# Antibody Fv variants against a Burkholderia Hpt domain-containing protein

Target, an Hpt domain-containing protein from Burkholderia: MPRNISTLRPVPSDGRAQQVTDVVDAFRRLRGSVMRFIRVFSAATDDTLSALSLRDLLARLARDARAARFTRLSDLERAIGLARGLERTRDDVFSDAFSNDPAAMRDAVAALERVDVLLVGLCVEHVIERHTPASHPESAALC

Starting Fv, numbered sequentially along each chain: VH: QITLKESGPTLVKPTQTLTLTCTFSGFSLTEDYSGVSWIRQPPGKALEWLASIFYDGIAQYNPSLKSRLTVTKDTSKNQVVLTMTNMDPVDTATYYCARVRGSSFDYWGQGTLVTVSS VL: DIQMTQSPSSLSTSVGDRVTITCRASQDIHNRLAWYQQKPGKAPKLLIYDRSSLQSGVASRFSGSGSGTDFTFTISSLQPEDVATYFCQQYYKPPATFGQGTKLEIK

In silico complex, binder last:
């Protein structure tokens, strides 16, 4: 039915609805960071990358980093492995057991954000090493 | 019932390495998303986060102290170990371990005062 | 690092009074804020997380509000057992950082 009504009026906030939104948002941010990291190595477009699953984005990132001889490849592959372990979290938040534990949702958000920090950190370090050290905020924007 | 307890030396000389052990019960680092953090509080001063270690093996460190800190876990013993090198009198503080949930600290140990002096 | 500044540094008030403590972050922390109570010689106790969510087992007279960079902790009616130091903590961006504390006394 029409989505315009739900997008024009925010749903009444309760703790569970906001917690699910937070997990989805954390997942979307992680996905965005992976896409930006891929672009550090390749000329892929947003349209091309947006069509891929997180699993495929992570596989693409690993492949592109290896081809580029990324200096911290083993650290990146570890971070990718951790991100793959969190992929099921998007579906798990709709399970009865998970949705009945608000601490589990907070934990899931924190876990997604920790992996995002690892990936962004590796990306920023690489960009700084390859570019002038003009400003770290500009480097963070590329990632 | 969740409990944590810090153990280790209460007096350390400058330049020595501090090793503290957090032993906990009522939860396990085999549980998805679980973690344990180390926080210290110098006498009369604010709390300072030092390090965290999580179920998946990710460790996080306060950048200002990162070169001096190592946190490890022994999941089978329900223990987390903090190592801090090159201790100085300014490191005198009460050291706490705490369970981290959603990046806040919901259960704390009683703390152990570590004095660094000659 | 995100700096957390509390005010007032100390507060003396009467049993039954409404108490308000503020916490200001140096940047938007997206409501990733907790409040702790610490009694002398004891470890901190989590009262409020995510700005306004009450930790299990915590009395309903404690509440939190605010957004962006400005946050408020409230005790609706001060009780004798509430004498303590209160700290805010942000967890939006590592490192986790704490306010310097507000010492609350009666009278």
């Amino acid at each position: 039915m029409p989505r315009n009504i739900s997008t024009l009026r925010p749903v009444p906030s309760d703790g569970r609805a906001q917690q699910v939104t937070d997990v989805v948002d954390a997942f979307r941010r992680l996905r965005g960071s992976v896409m930006r990291f891929i672009r550090v190595f390749s000329a892929a477009t947003d349209d091309t990358l947006s069509a891929l699953s997180l699993r495929d984005l992570l596989a693409r990132l690993a492949r592109d980093a290896r081809a580029a001889r990324f200096t911290r490849l083993s650290d990146l592959e570890r971070a990718i492995g951790l991100a793959r372990g969190l992929e099921r979290t998007r579906d798990d938040v709709f399970s009865d057991a998970f949705s009945n534990d608000p601490a589990a949702m907070r934990d899931a958000v924190a876990a997604l954000e920790r992996v995002d920090v690892l990936l962004v950190g590796l990306c920023v370090e690489h960009v700084i090493e390859r570019h002038t050290p003009a400003s770290h905020p500009e480097s963070a924007a590329l990632c | 019932q969740i409990t944590l307890k810090e153990s280790g030396p209460t007096l350390v000389k400058p330049t020595q390495t501090l090793t503290l052990t957090c032993t906990f019960s009522g939860f396990s680092l085999t549980e998805d998303y679980s973690g344990v953090s180390w926080i210290r509080q110098p006498p009369g001063k604010a709390l300072e986060w030092l390090a965290s270690i999580f179920y998946d093996g990710i460790a996080q460190y306060n950048p200002s102290l990162k070169s001096r800190l190592t946190v490890t876990k022994d999941t089978s013993k329900n223990q987390v170990v903090l190592t801090m090198t090159n201790m100085d009198p300014v490191d005198t503080a009460t050291y706490y371990c705490a369970r981290v949930r959603g990046s806040s600290f919901d259960y704390w140990g009683q703390g152990t005062l570590v004095t660094v002096s000659s | 690092d995100i700096q957390m500044t509390q005010s007032p540094s100390s507060l003396s008030t009467s049993v039954g009074d409404r108490v308000t403590i503020t916490c200001r972050a140096s940047q938007d922390i997206h409501n990733r804020l907790a409040w702790y109570q610490q009694k002398p010689g004891k470890a901190p106790k989590l009262l409020i997380y995510d700005r306004s969510s009450l930790q299990s087992g915590v009395a309903s007279r404690f509440s939190g509000s605010g957004s962006g960079t400005d946050f408020t902790f409230t005790i609706s009616s001060l009780q004798p057992e509430d004498v303590a130091t209160y700290f805010c903590q942000q967890y939006y961006k590592p490192p986790a950082t704490f306010g310097q504390g507000t010492k609350l006394e009666i009278k």

All structures and binding outcomes described here are computational predictions, not experimental measurements.

## The light-chain side of the interface

Design 1 carries light Y49H, at a framework position where the tyrosine rests against target R106. Relative to the starting Fv, predicted affinity is raised, and this design becomes the current lead. The histidine only grazes R106, but contacts shift elsewhere. Salt bridges form from heavy D56 to target R114 and from light R32 to target D22. Target R106 trades its hydrogen bonds with heavy S104 and the heavy R101 backbone for one with the heavy G102 backbone, and heavy R101 stops packing against target D107. The gain may owe more to this rearrangement than to the histidine's own contact.

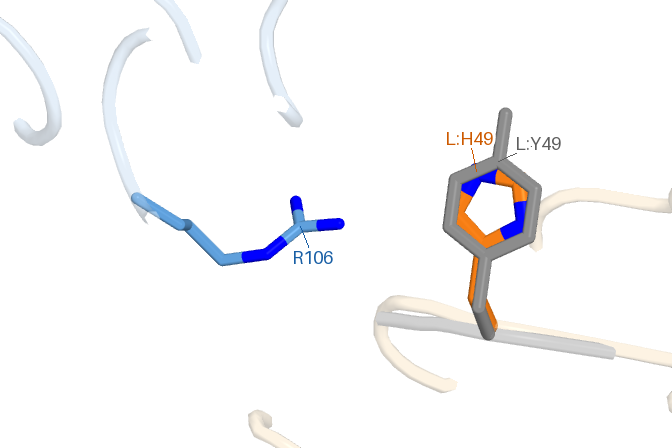
Light Y49H near target R106, with the old binder laid onto the new pose; the old side chain is gray, the new one orange and target residues blue. The close-ups each come from a single predicted structure, whose polar contacts are dashed; the text goes by what most predictions agree on, which may be fewer bonds.

Design 2 adds light A96V to the current lead, at a CDR-L3 position with no persistent target contact. Predicted affinity holds steady, and the substitution is not kept. Valine also fails to engage the target, which probably explains why the extra bulk makes little difference.

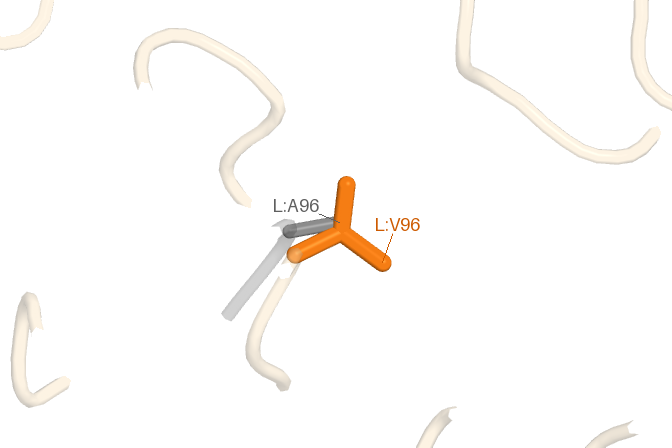
Light A96V, with no target residue near enough to be drawn.

Design 3 introduces light R32W in CDR-L1, where the arginine pairs with target D22 but also lies near the positively charged target R106. Modelled binding rises, making this the current lead. The tryptophan lies against R106, and heavy D56 gains contact with target L82. Replacing charge repulsion with aromatic packing plausibly outweighs the lost salt bridge in this background.

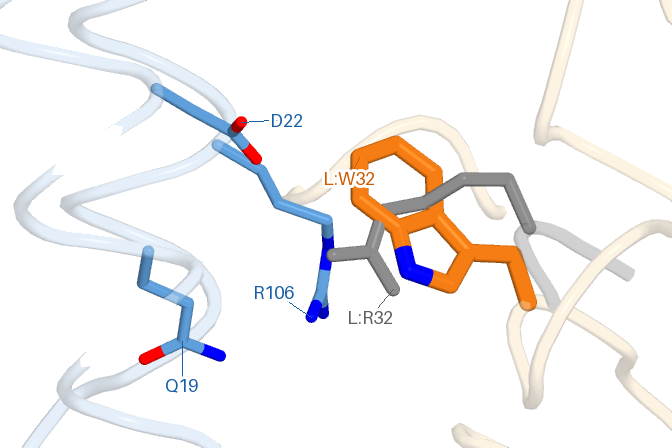
Light R32W with target Q19, D22 and R106.

## Heavy-chain CDR-H1 and CDR-H2

Design 4 carries heavy Y33D. This CDR-H1 tyrosine hydrogen-bonds to target T89 and covers target D107, A108 and A111. Predicted affinity is greatly lowered, and the current lead stands. The variant cannot be placed reliably on the target, so its contacts are unknown. A short aspartate would probably leave the two alanines uncovered while bringing negative charge close to D107.

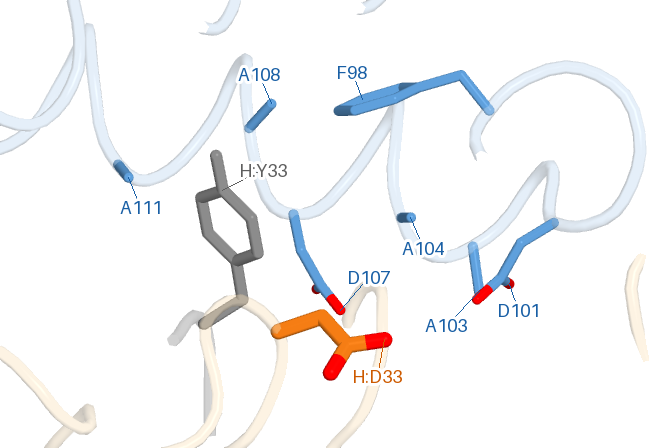
Heavy Y33D laid onto the earlier design's pose, with target residues including F98, D107, A108 and A111.

In design 5, heavy Q60W replaces a CDR-H2 glutamine that lies against target R114. Computed affinity goes down sharply, and the glutamine is retained. Tryptophan still contacts R114, but nearby heavy I58 loses its packing with target L118. The large ring may prevent the loop from settling onto that hydrophobic surface.

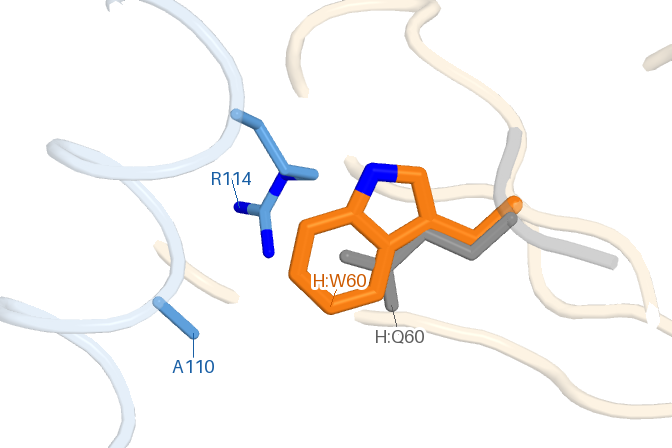
Heavy Q60W with target A110 and R114.

Design 6 tests heavy Y55F, at a CDR-H2 tyrosine that only brushes target L86, A111 and R114. Predicted binding stays level, leaving the current lead unchanged. Phenylalanine settles against A111. The tyrosine hydroxyl appears to contribute little, and either ring seems to fit.

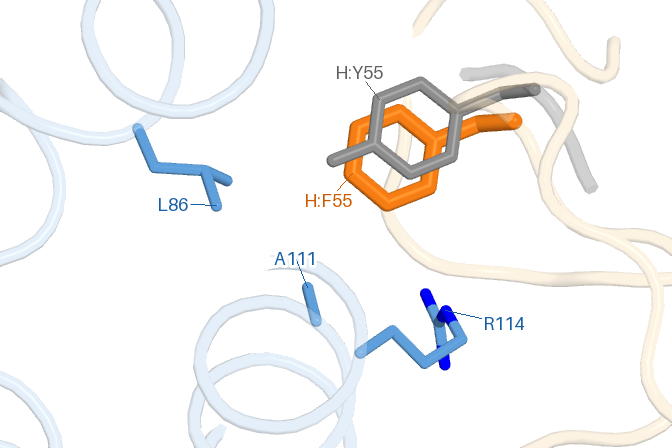
Heavy Y55F with target L86, A111 and R114.

Design 7 reverses a charge in CDR-H1 with heavy D32K, where the aspartate has no lasting contact with the target. Predicted affinity is raised, and the substitution joins light Y49H+R32W in the current lead. Lysine donates a hydrogen bond to the backbone of target G85, while neighbouring heavy Y33 loses its bond to target T89. The longer side chain probably helps by reaching a carbonyl to which aspartate cannot donate.

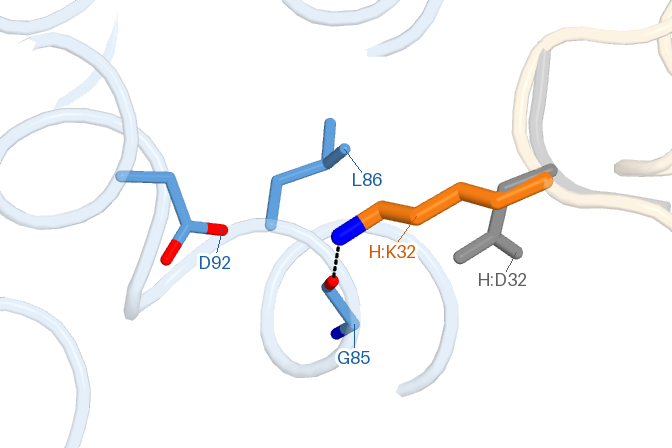
Heavy D32K with target G85, L86 and D92.

## Heavy-chain loops along the target helix from A103 to R114

Design 8 carries heavy G102M in CDR-H3, where the glycine backbone hydrogen-bonds to target R106 and D107. Modelled affinity goes down steeply, and the glycine stays. Methionine packs against target A103 and R106 and keeps the backbone bond to D107, but not the one to R106. Heavy R101 leaves A103 and forms a salt bridge with D107, while light N31 gains a hydrogen bond to R106. Despite these new contacts, a side chain here seems to disturb the close fit that glycine allows.

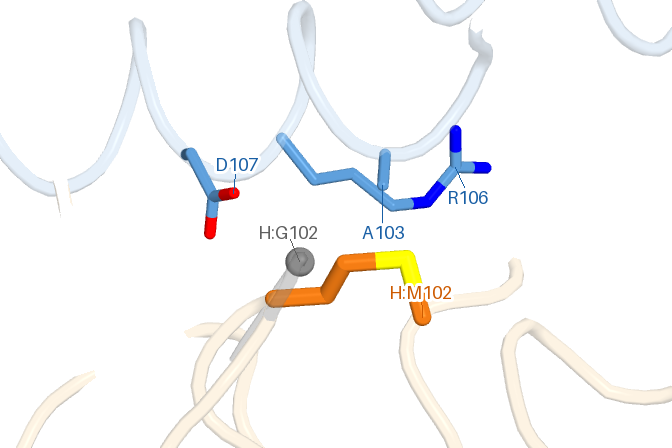
Heavy G102M with target A103, R106 and D107.

Design 9 introduces heavy F54D, replacing a CDR-H2 ring that rests on target R114. Predicted binding drops, and the substitution is set aside. Aspartate stays in contact with R114 and forms a salt bridge with it. Because heavy D56 already pairs with that arginine, a second carboxylate may add too little to repay the cost of shedding water and losing the aromatic surface.

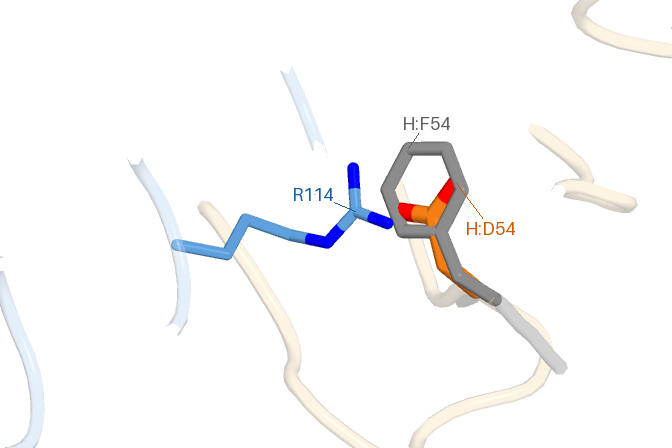
Heavy F54D with target R114.

In design 10, heavy R101I replaces a CDR-H3 arginine that forms a salt bridge with target D101, in a loop, and leans on target A103. Relative to the current lead, predicted affinity is much lower, so the arginine is kept. No dependable binding pose emerges. A short, branched, uncharged side chain is probably a poor match for a site flanked by target D101 and D107.

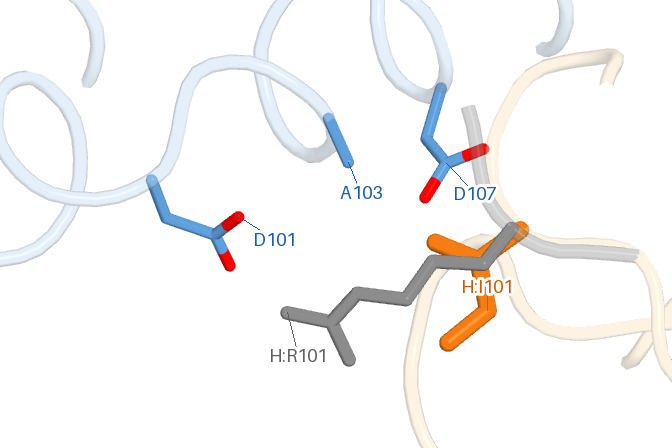
Heavy R101I laid onto the earlier design's pose, with target D101, A103 and D107.

Design 11 carries heavy Y33N. In the current lead, this tyrosine packs against target D107, A108 and A111. Computed affinity goes down sharply, and the tyrosine is retained. As with aspartate, the variant has no reliable placement. Asparagine is neutral, so charge repulsion cannot account for both results, and loss of the ring's broad contact with the helix is the likelier shared cause.

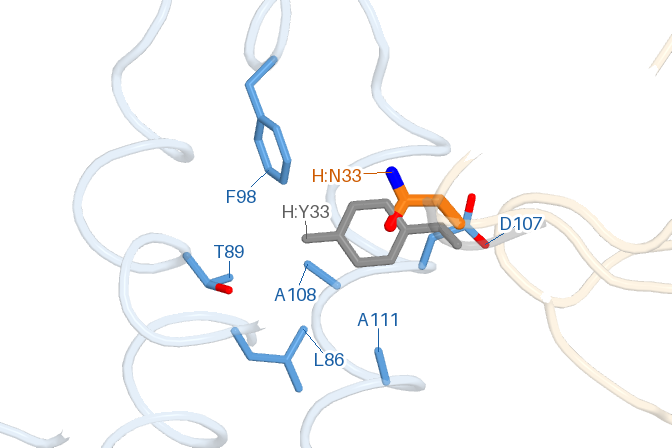
Heavy Y33N laid onto the earlier design's pose, with target residues including T89, D107, A108 and A111.

Design 12 revisits heavy Y55F, now alongside heavy K32. The tyrosine still makes only glancing contact with target L86, A111 and R114. Modelled binding stays level, and the current lead is unchanged. Phenylalanine again rests on A111, supporting the view that the hydroxyl is dispensable in either background.

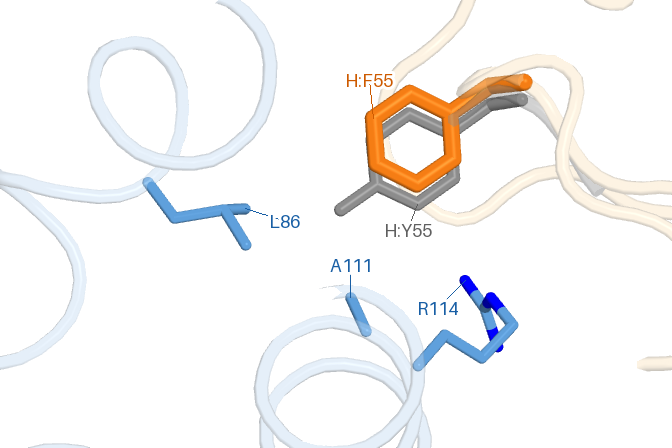
Heavy Y55F with target L86, A111 and R114, the old binder laid onto the new pose.

## Charged contacts across both chains

Design 13 applies light W32R, restoring the starting residue where tryptophan lies against target R106. Predicted affinity is neither raised nor lowered, and the current lead keeps its tryptophan. The arginine recovers its salt bridge to target D22, which may offset the lost packing. The advantage of tryptophan in design 3 is thus not reproduced once heavy K32 is present, and the contacts do not clearly explain why.

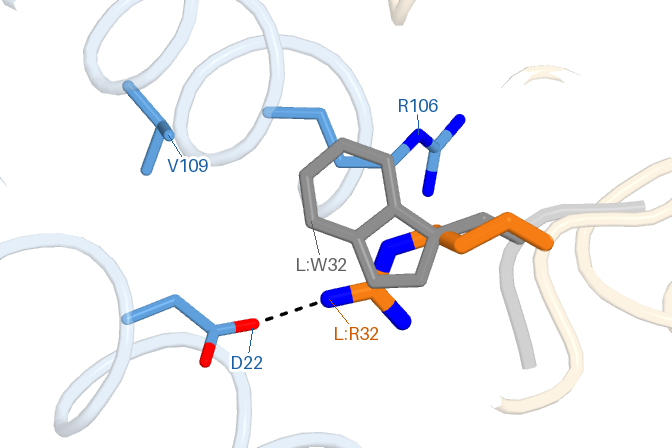
Light W32R with target D22, R106 and V109.

Design 14 tests heavy R101K, at the arginine that pairs with target D101 and contacts target A103. Computed affinity holds steady, and the substitution is not carried forward. Lysine preserves the A103 contact without the salt bridge. Taken with the isoleucine result, this suggests that a long, positively charged side chain matters more than that particular ion pair.

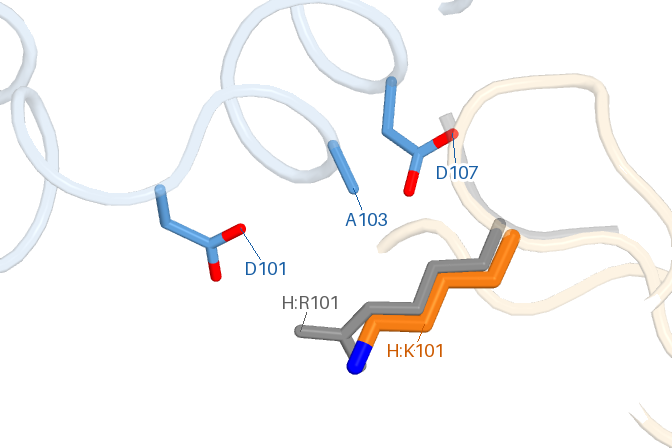
Heavy R101K with target D101, A103 and D107.

Design 15 carries heavy D56N, at the CDR-H2 aspartate that forms a salt bridge with target R114. Predicted binding drops steeply, and the aspartate stays. Asparagine lacks the salt bridge and lies against target L82. The heavy G57 backbone gains a hydrogen bond to target R78, while heavy I58 loses contact with target V115. Since aspartate and asparagine are nearly the same size, the negative charge is probably what holds this loop in position.

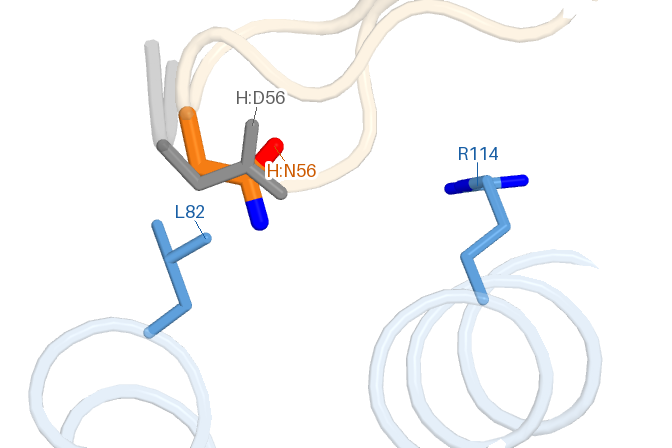
Heavy D56N with target L82 and R114.

## The interface as a whole

The best design overall is design 7, which combines light Y49H+R32W with heavy D32K. It is predicted to bind far better than the starting Fv, and its interface is modelled with confidence.

Its sequence is: VH: QITLKESGPTLVKPTQTLTLTCTFSGFSLTEKYSGVSWIRQPPGKALEWLASIFYDGIAQYNPSLKSRLTVTKDTSKNQVVLTMTNMDPVDTATYYCARVRGSSFDYWGQGTLVTVSS VL: DIQMTQSPSSLSTSVGDRVTITCRASQDIHNWLAWYQQKPGKAPKLLIHDRSSLQSGVASRFSGSGSGTDFTFTISSLQPEDVATYFCQQYYKPPATFGQGTKLEIK

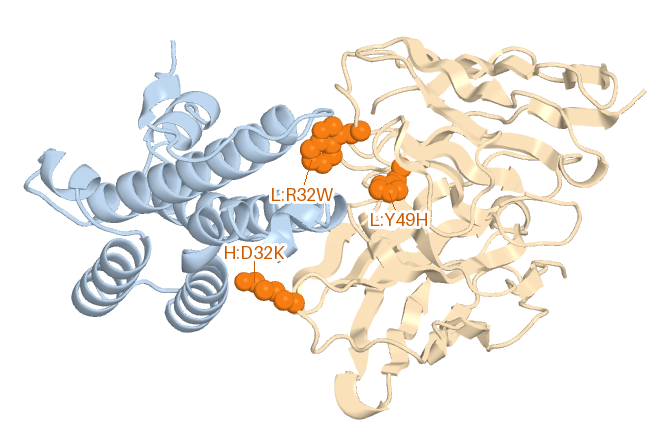
The whole final complex, with the target pale blue, the binder pale orange and the side chains of light H49, light W32 and heavy K32 as orange spheres.

The predictions favor a binder whose heavy-chain loops fit closely along the target helix from A103 to L118. Heavy position 33 is best served by an aromatic ring over target D107, A108 and A111. Heavy 101 suits a long, positive side chain, either arginine or lysine, and heavy 102 suits glycine, whose backbone bonds to target R106 and D107. Around target R114, the favored arrangement is a ring at heavy 54, a carboxylate at heavy 56 and glutamine at heavy 60, with hydrophobic heavy I58 also covering target L82, V115 and L118. Lysine at heavy 32 extends the interface to the backbone of target G85.

The light chain surrounds target R106 with a hydrogen bond from H49, a salt bridge from D50 and packing from W32 and Y91, although the roles of light D50 and Y91 are untested by substitution. There is latitude for tryptophan or arginine at light 32 in the final background, and for alanine or valine at light 96 and tyrosine or phenylalanine at heavy 55 in the backgrounds tried.

The predictions disfavor small polar residues in place of the rings at heavy 33 and 54, loss of charge at heavy 56 or 101, and added bulk at heavy 60 or 102. At these positions, a new salt bridge or packing contact is not expected to make up for the fit it displaces.